# A minibinder on the helical face of a DUF4936 protein

The starting design is a 63-residue minibinder that lays its first two helices against a DUF4936 domain-containing protein from Pseudomonadota. All structures here are modelled, and every effect on binding comes from a computed score rather than an experiment.

Target: MTVRIDYFVYYRIEAGREAELLAALATMQASLHAATGIAGRVRRRLDDPSTWMESYEGVSDQYEFEIELGSHAFRHGLYELLAEGSRRHMERFRAPG

Starting design: KLTRDQLEEIFDEFKRIFRERKELGEDISKKDMKKLASALYEIYVAAGDEANARKMKKYMEAQ

The binder's I10, F14 and I17 follow a largely nonpolar strip from target Y79 to I67, while its L2, I43 and A46 gather around target F74. Salt bridges line both sides: binder R16 and E20 pair with target E66 and R92, and binder K31, K35 and E42 with target E64, E68 and R75. All replacements are in the binder.

## The central strip and its charged borders

Q6Y/E20Y scores far below the starting design. Y6 keeps the glutamine's hydrogen bond to the backbone of target Y79 and adds one to target E80, but Y20 gives up the salt bridge to target R92 and finds no steady partner. Binder E9 and R16 also lose contacts, so the losses along helix 1 probably outweigh the local gain.

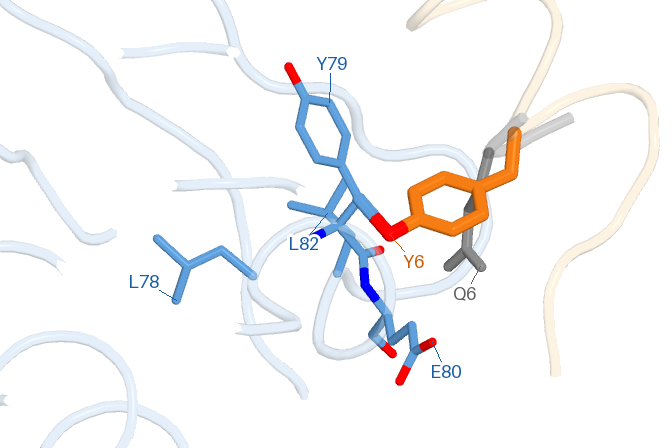
Q6Y beside target Y79 and E80, with the old side chain gray, the new one orange and target residues blue. Here and below, any dashes link polar atoms that lie close in one sampled model; only those that persist from model to model count as bonds in the text.

K31Y/D32E/I43N is far inferior to the start by the score. The model cannot place this binder reliably, so only the old contacts offer clues. Removing the charge that paired with target E64 could hurt, as could putting a polar amide where isoleucine lay against target F74.

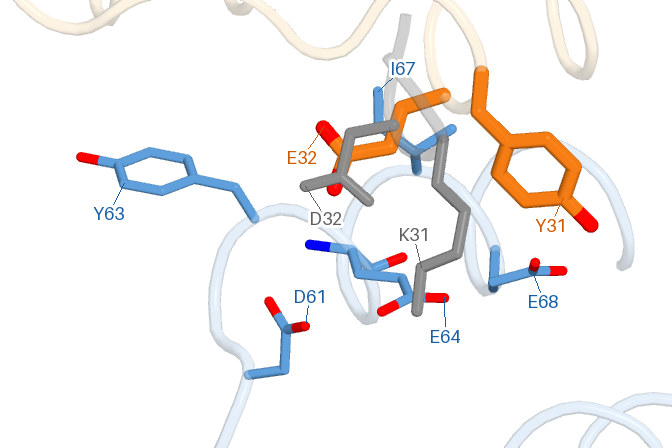
D32E and K31Y near target D61, Y63 and E64.

I17Y/A46E is predicted to diminish binding sharply, again with no dependable placement. I17 lay against target E66 and I67, and A46 against target F74. A ring may be too bulky for the first site, and a carboxylate is costly to bury at the second.

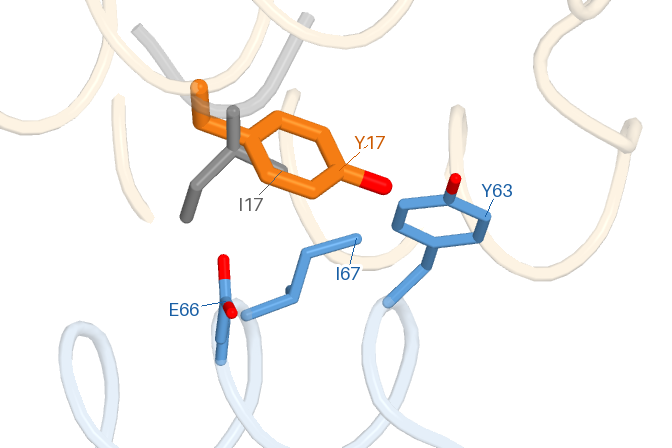
I17Y with target Y63, E66 and I67.

D32L/A39N scores below the starting design. Leucine removes a negative charge near target D61 and rests on target Y63, E64 and I67, while N39 hydrogen-bonds to target S71, which alanine only grazed. Both changes look favorable, so the contacts do not explain the loss.

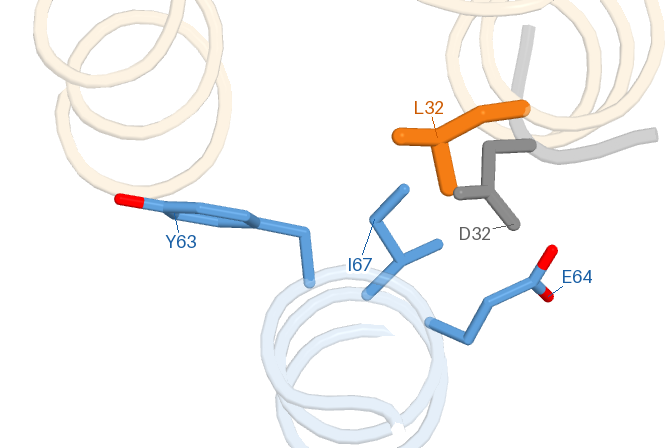
D32L with target Y63, E64 and I67.

With E20A/E42R, the design falls far below the start. Alanine abandons the salt bridge to target R92, and arginine turns an attraction to target R75 into a meeting of like charges. Binder A46 also comes off target F74. Both acids plausibly matter, though their contributions cannot be separated here.

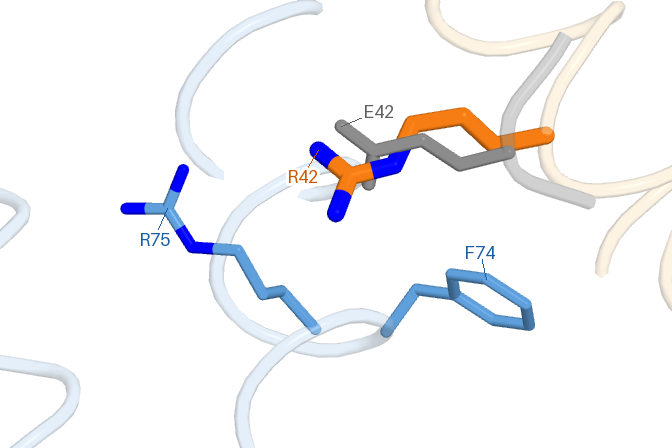
E42R beside target F74 and R75.

E20Q/K31Y/E42Y is far inferior by the score, and the start remains the best design so far. This variant neutralizes the partners of target R92, E64 and R75 together. No convincing complex emerges, which suggests that the charged borders help position the helices.

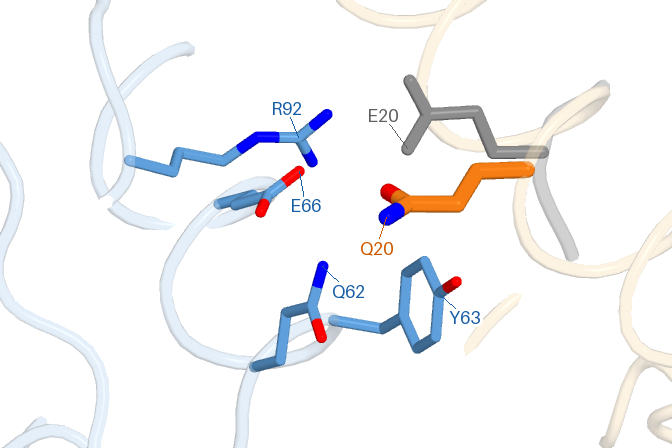
E20Q near target Y63, E66 and R92, with the variant laid onto the earlier design's pose.

## Around target Y63 and Y79

R21Y/K31R is predicted to boost binding and becomes the best design so far, so both replacements carry forward. Y21 lies against target Y63 as the arginine did, and binder E20 gains a hydrogen bond to that same residue. R31 only brushes target E64, where lysine made a salt bridge. A better fit around the target tyrosine may account for the gain, but neither replacement is tested alone.

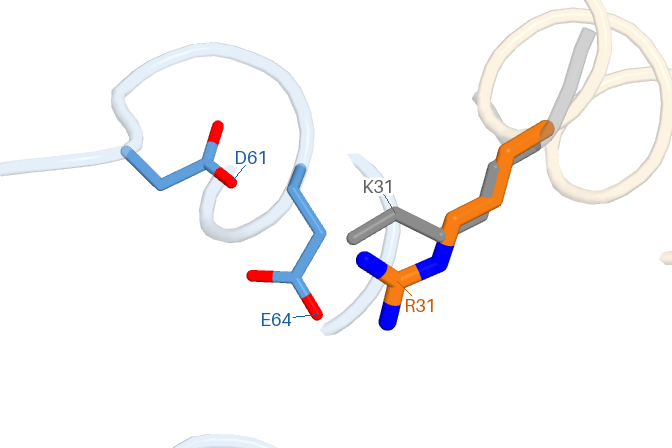
K31R near target D61 and E64.

On this new background, L2Q/E13M scores far below its parent. Q2 still meets target F74 and E80 but loses the leucine's contact with target Y79. Position 13 makes only glancing contacts as either residue, so the likelier cost is the loss of a nonpolar side chain spanning the two target rings.

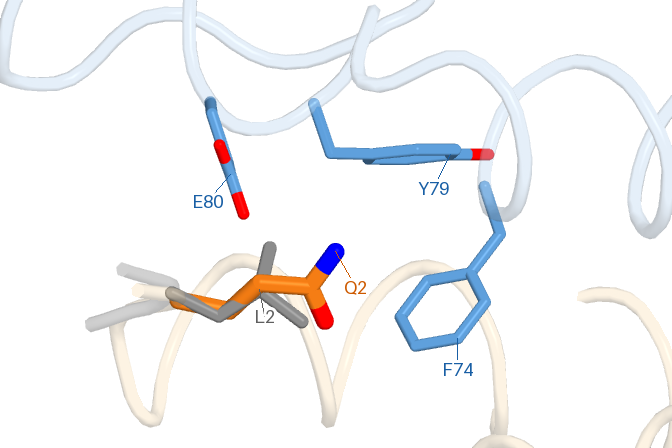
L2Q among target F74, Y79 and E80.

I10F/I17W is predicted to diminish binding greatly, and its binding mode is uncertain. I10 was seated against target F74 and Y79, and I17 against target E66 and I67. Large aromatics at these central positions probably hold helix 1 away from the surface.

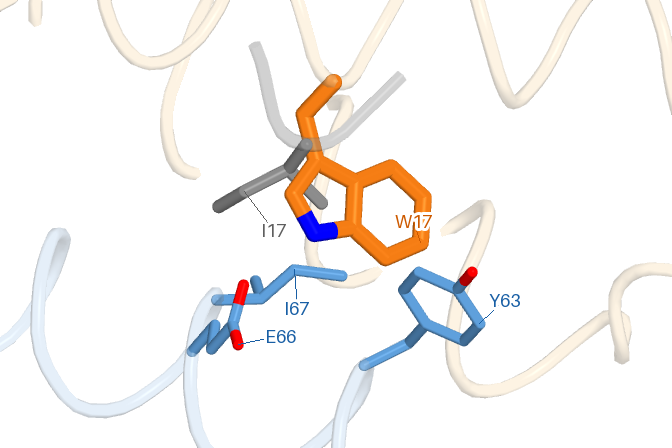
I17W with target Y63, E66 and I67.

I17Y/L24M lands far below the best design so far, without a trustworthy pose. L24 had touched target Y63, so methionine may contribute. Still, every variant with a ring at position 17 has lost its defined placement, which points to limited room over target E66 and I67.

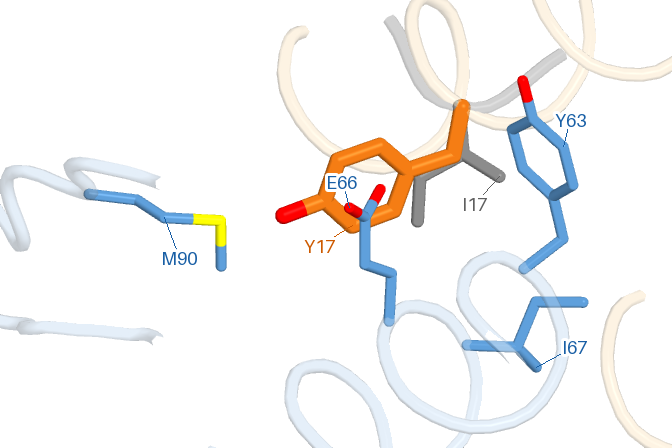
I17Y near target Y63, E66, I67 and M90.

At the binder's N-terminus, K1D/L2H is inferior by the score. Residue 1 keeps its hydrogen bond to target E80, which is made through the binder backbone. H2 adds another but, like glutamine, lets go of target Y79. That loss may be the cost, along with an added acid near target E80.

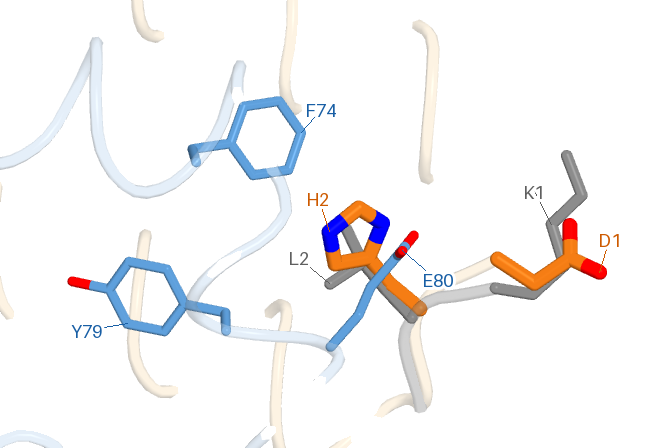
L2H and K1D beside target F74, Y79 and E80.

E20L/S29N/A46S scores far below the best design so far. Leucine stays against target Y63 but can neither hydrogen-bond to it nor pair with target R92, and binder K1 loses its bond to target E80. S46 still touches target F74, and position 29 has no steady partner before or after. The lost polar contacts of E20 seem the strongest explanation, in keeping with its other replacements.

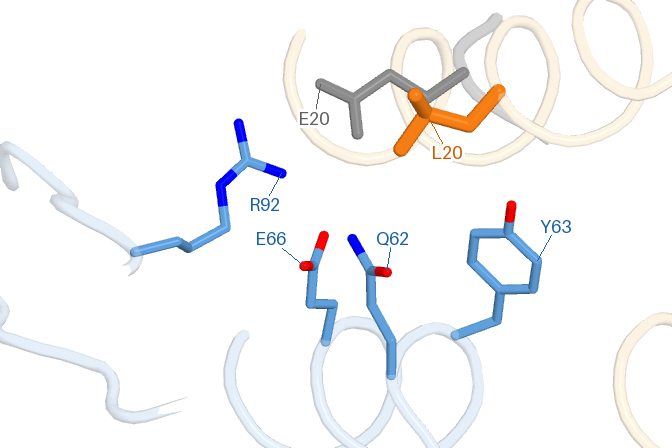
E20L with target Y63, E66 and R92.

Q6R/L24A is predicted to diminish binding substantially. The binder shifts, and neither new side chain holds on to the target. Gone are the bond from Q6 to the backbone of target Y79, the contact of L24 with target Y63, and contacts made by binder K1 and E9. Either replacement could have set off the movement.

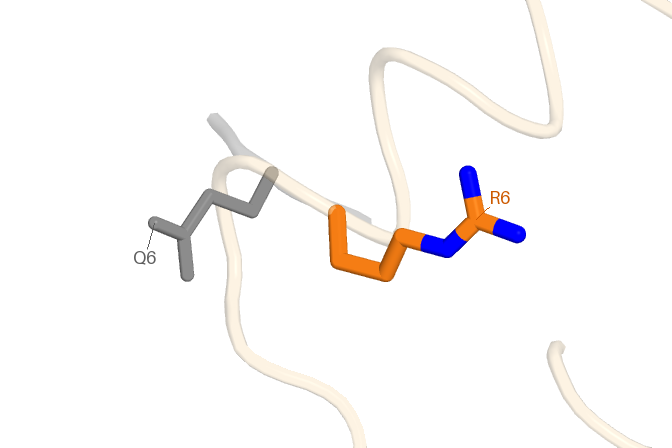
Q6R, with the old binder laid onto the new pose and no target residue close enough to draw.

## Helix 2, from target I67 to F74

D32L/I43V/A46V is superior by the score, and all three replacements join the best design so far. Leucine again removes the acid near target D61 and covers target Y63, E64 and I67. Both valines retain contact with target F74, while binder R31 gains a salt bridge to target E64 and binder K35 settles against target E68.

Less repulsion and a better nonpolar fit could explain this. Because D32L made the same contacts in the losing variant with A39N, either that asparagine was costly or the gain here depends on the valines or the changed background.

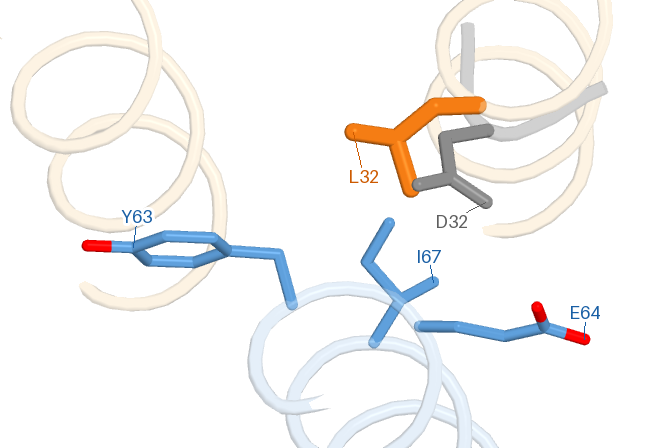
D32L against target Y63, E64 and I67.

## The target loop and the binder's periphery

Q6R/F11L/F18Y/E61D scores above that design and is carried forward whole. R6 keeps the hydrogen bond to the backbone of target Y79, adds bonds to the backbone of target A83 and S86, and lies along target Y79 and L82. Arginine's reach and multiple donors suit a loop with exposed carbonyls.

The other three positions make no steady target contact, but they may adjust how the helices sit, since binder L7 now reaches target F74 and binder I10 reaches target G70. Arginine found no partner when paired with L24A, so its value appears to depend on the surrounding design.

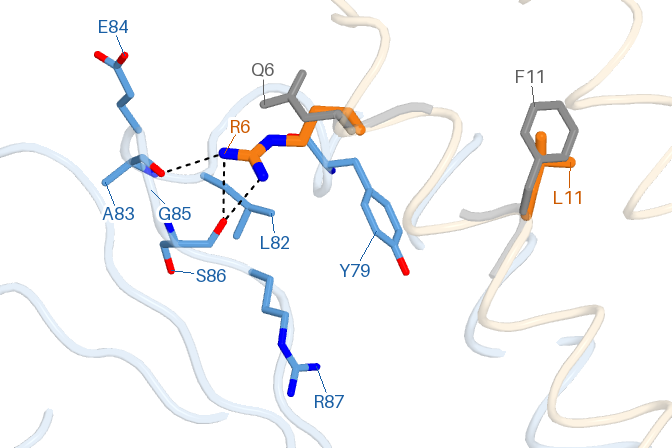
Q6R and F11L, with target Y79 and the loop from L82 to R87.

E8D/K15F leaves predicted binding about the same and is not kept. Neither position engages the target steadily before or after, which fits the lack of effect.

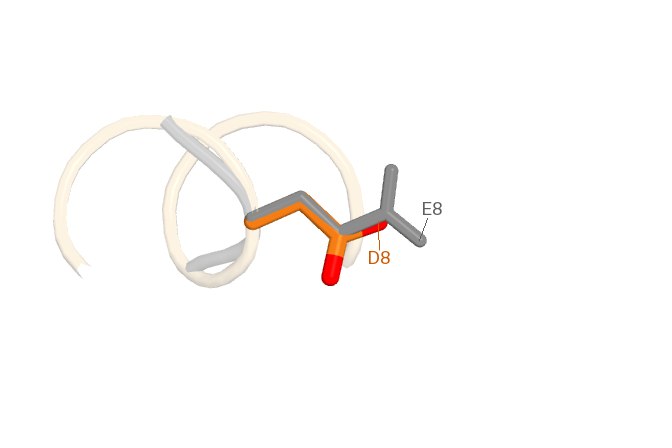
E8D, with no target residue near enough to be drawn.

K1G/I10V/R54A scores about level with the best design so far and is also set aside. Valine keeps target F74 and Y79 but loses target G70. Elsewhere, binder F14 picks up target S71 and binder E42 leaves target F74. Position 1 only skims target E80, and position 54 has no steady contact. A slightly smaller aliphatic residue thus seems tolerable at position 10.

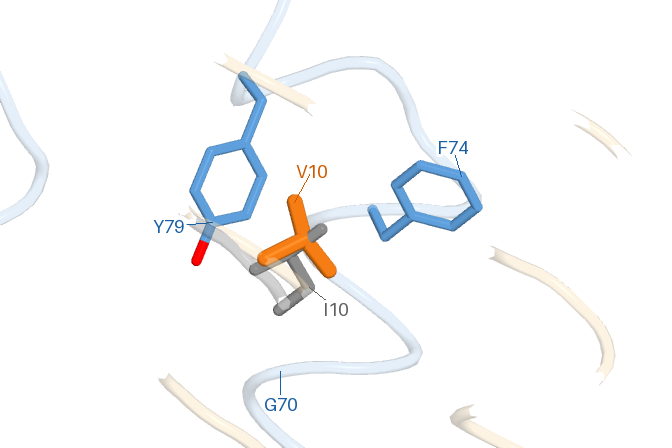
I10V with target G70, F74 and Y79.

## The interface as a whole

The best design overall carries Q6R/F11L/F18Y/R21Y/K31R/D32L/I43V/A46V/E61D. It scores far above the start, and its interface is modelled with confidence.

Final design: KLTRDRLEEILDEFKRIYREYKELGEDISKRLMKKLASALYEVYVVAGDEANARKMKKYMDAQ

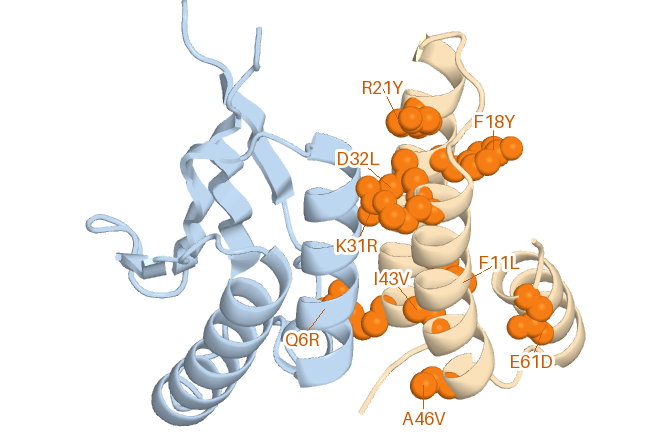
The final complex, with the target pale blue, the binder pale orange and side chains that differ from the start as orange spheres.

Since replacements always came in groups, preferences at single positions are inferences. The predictions favor a close-fitting nonpolar center: leucine at binder position 2 across target F74 and Y79, isoleucine or valine at 10, and small nonpolar residues at 43 and 46 against target F74. Binder F14, I17, L32 and L36 cover target I67, and binder Y21 rests on target Y63.

Around that center, they favor acids at binder positions 20 and 42 for target R92 and R75, with basic residues retained at 16, 31 and 35 for target E66, E64 and E68. Arginine suits position 6 when the pose lets it reach the target loop's backbone. The changes they argue against are bulky rings at binder positions 10 and 17, polar residues at 2, 43 and 46, and neutralizing or reversing the charges that pair with the target along the borders.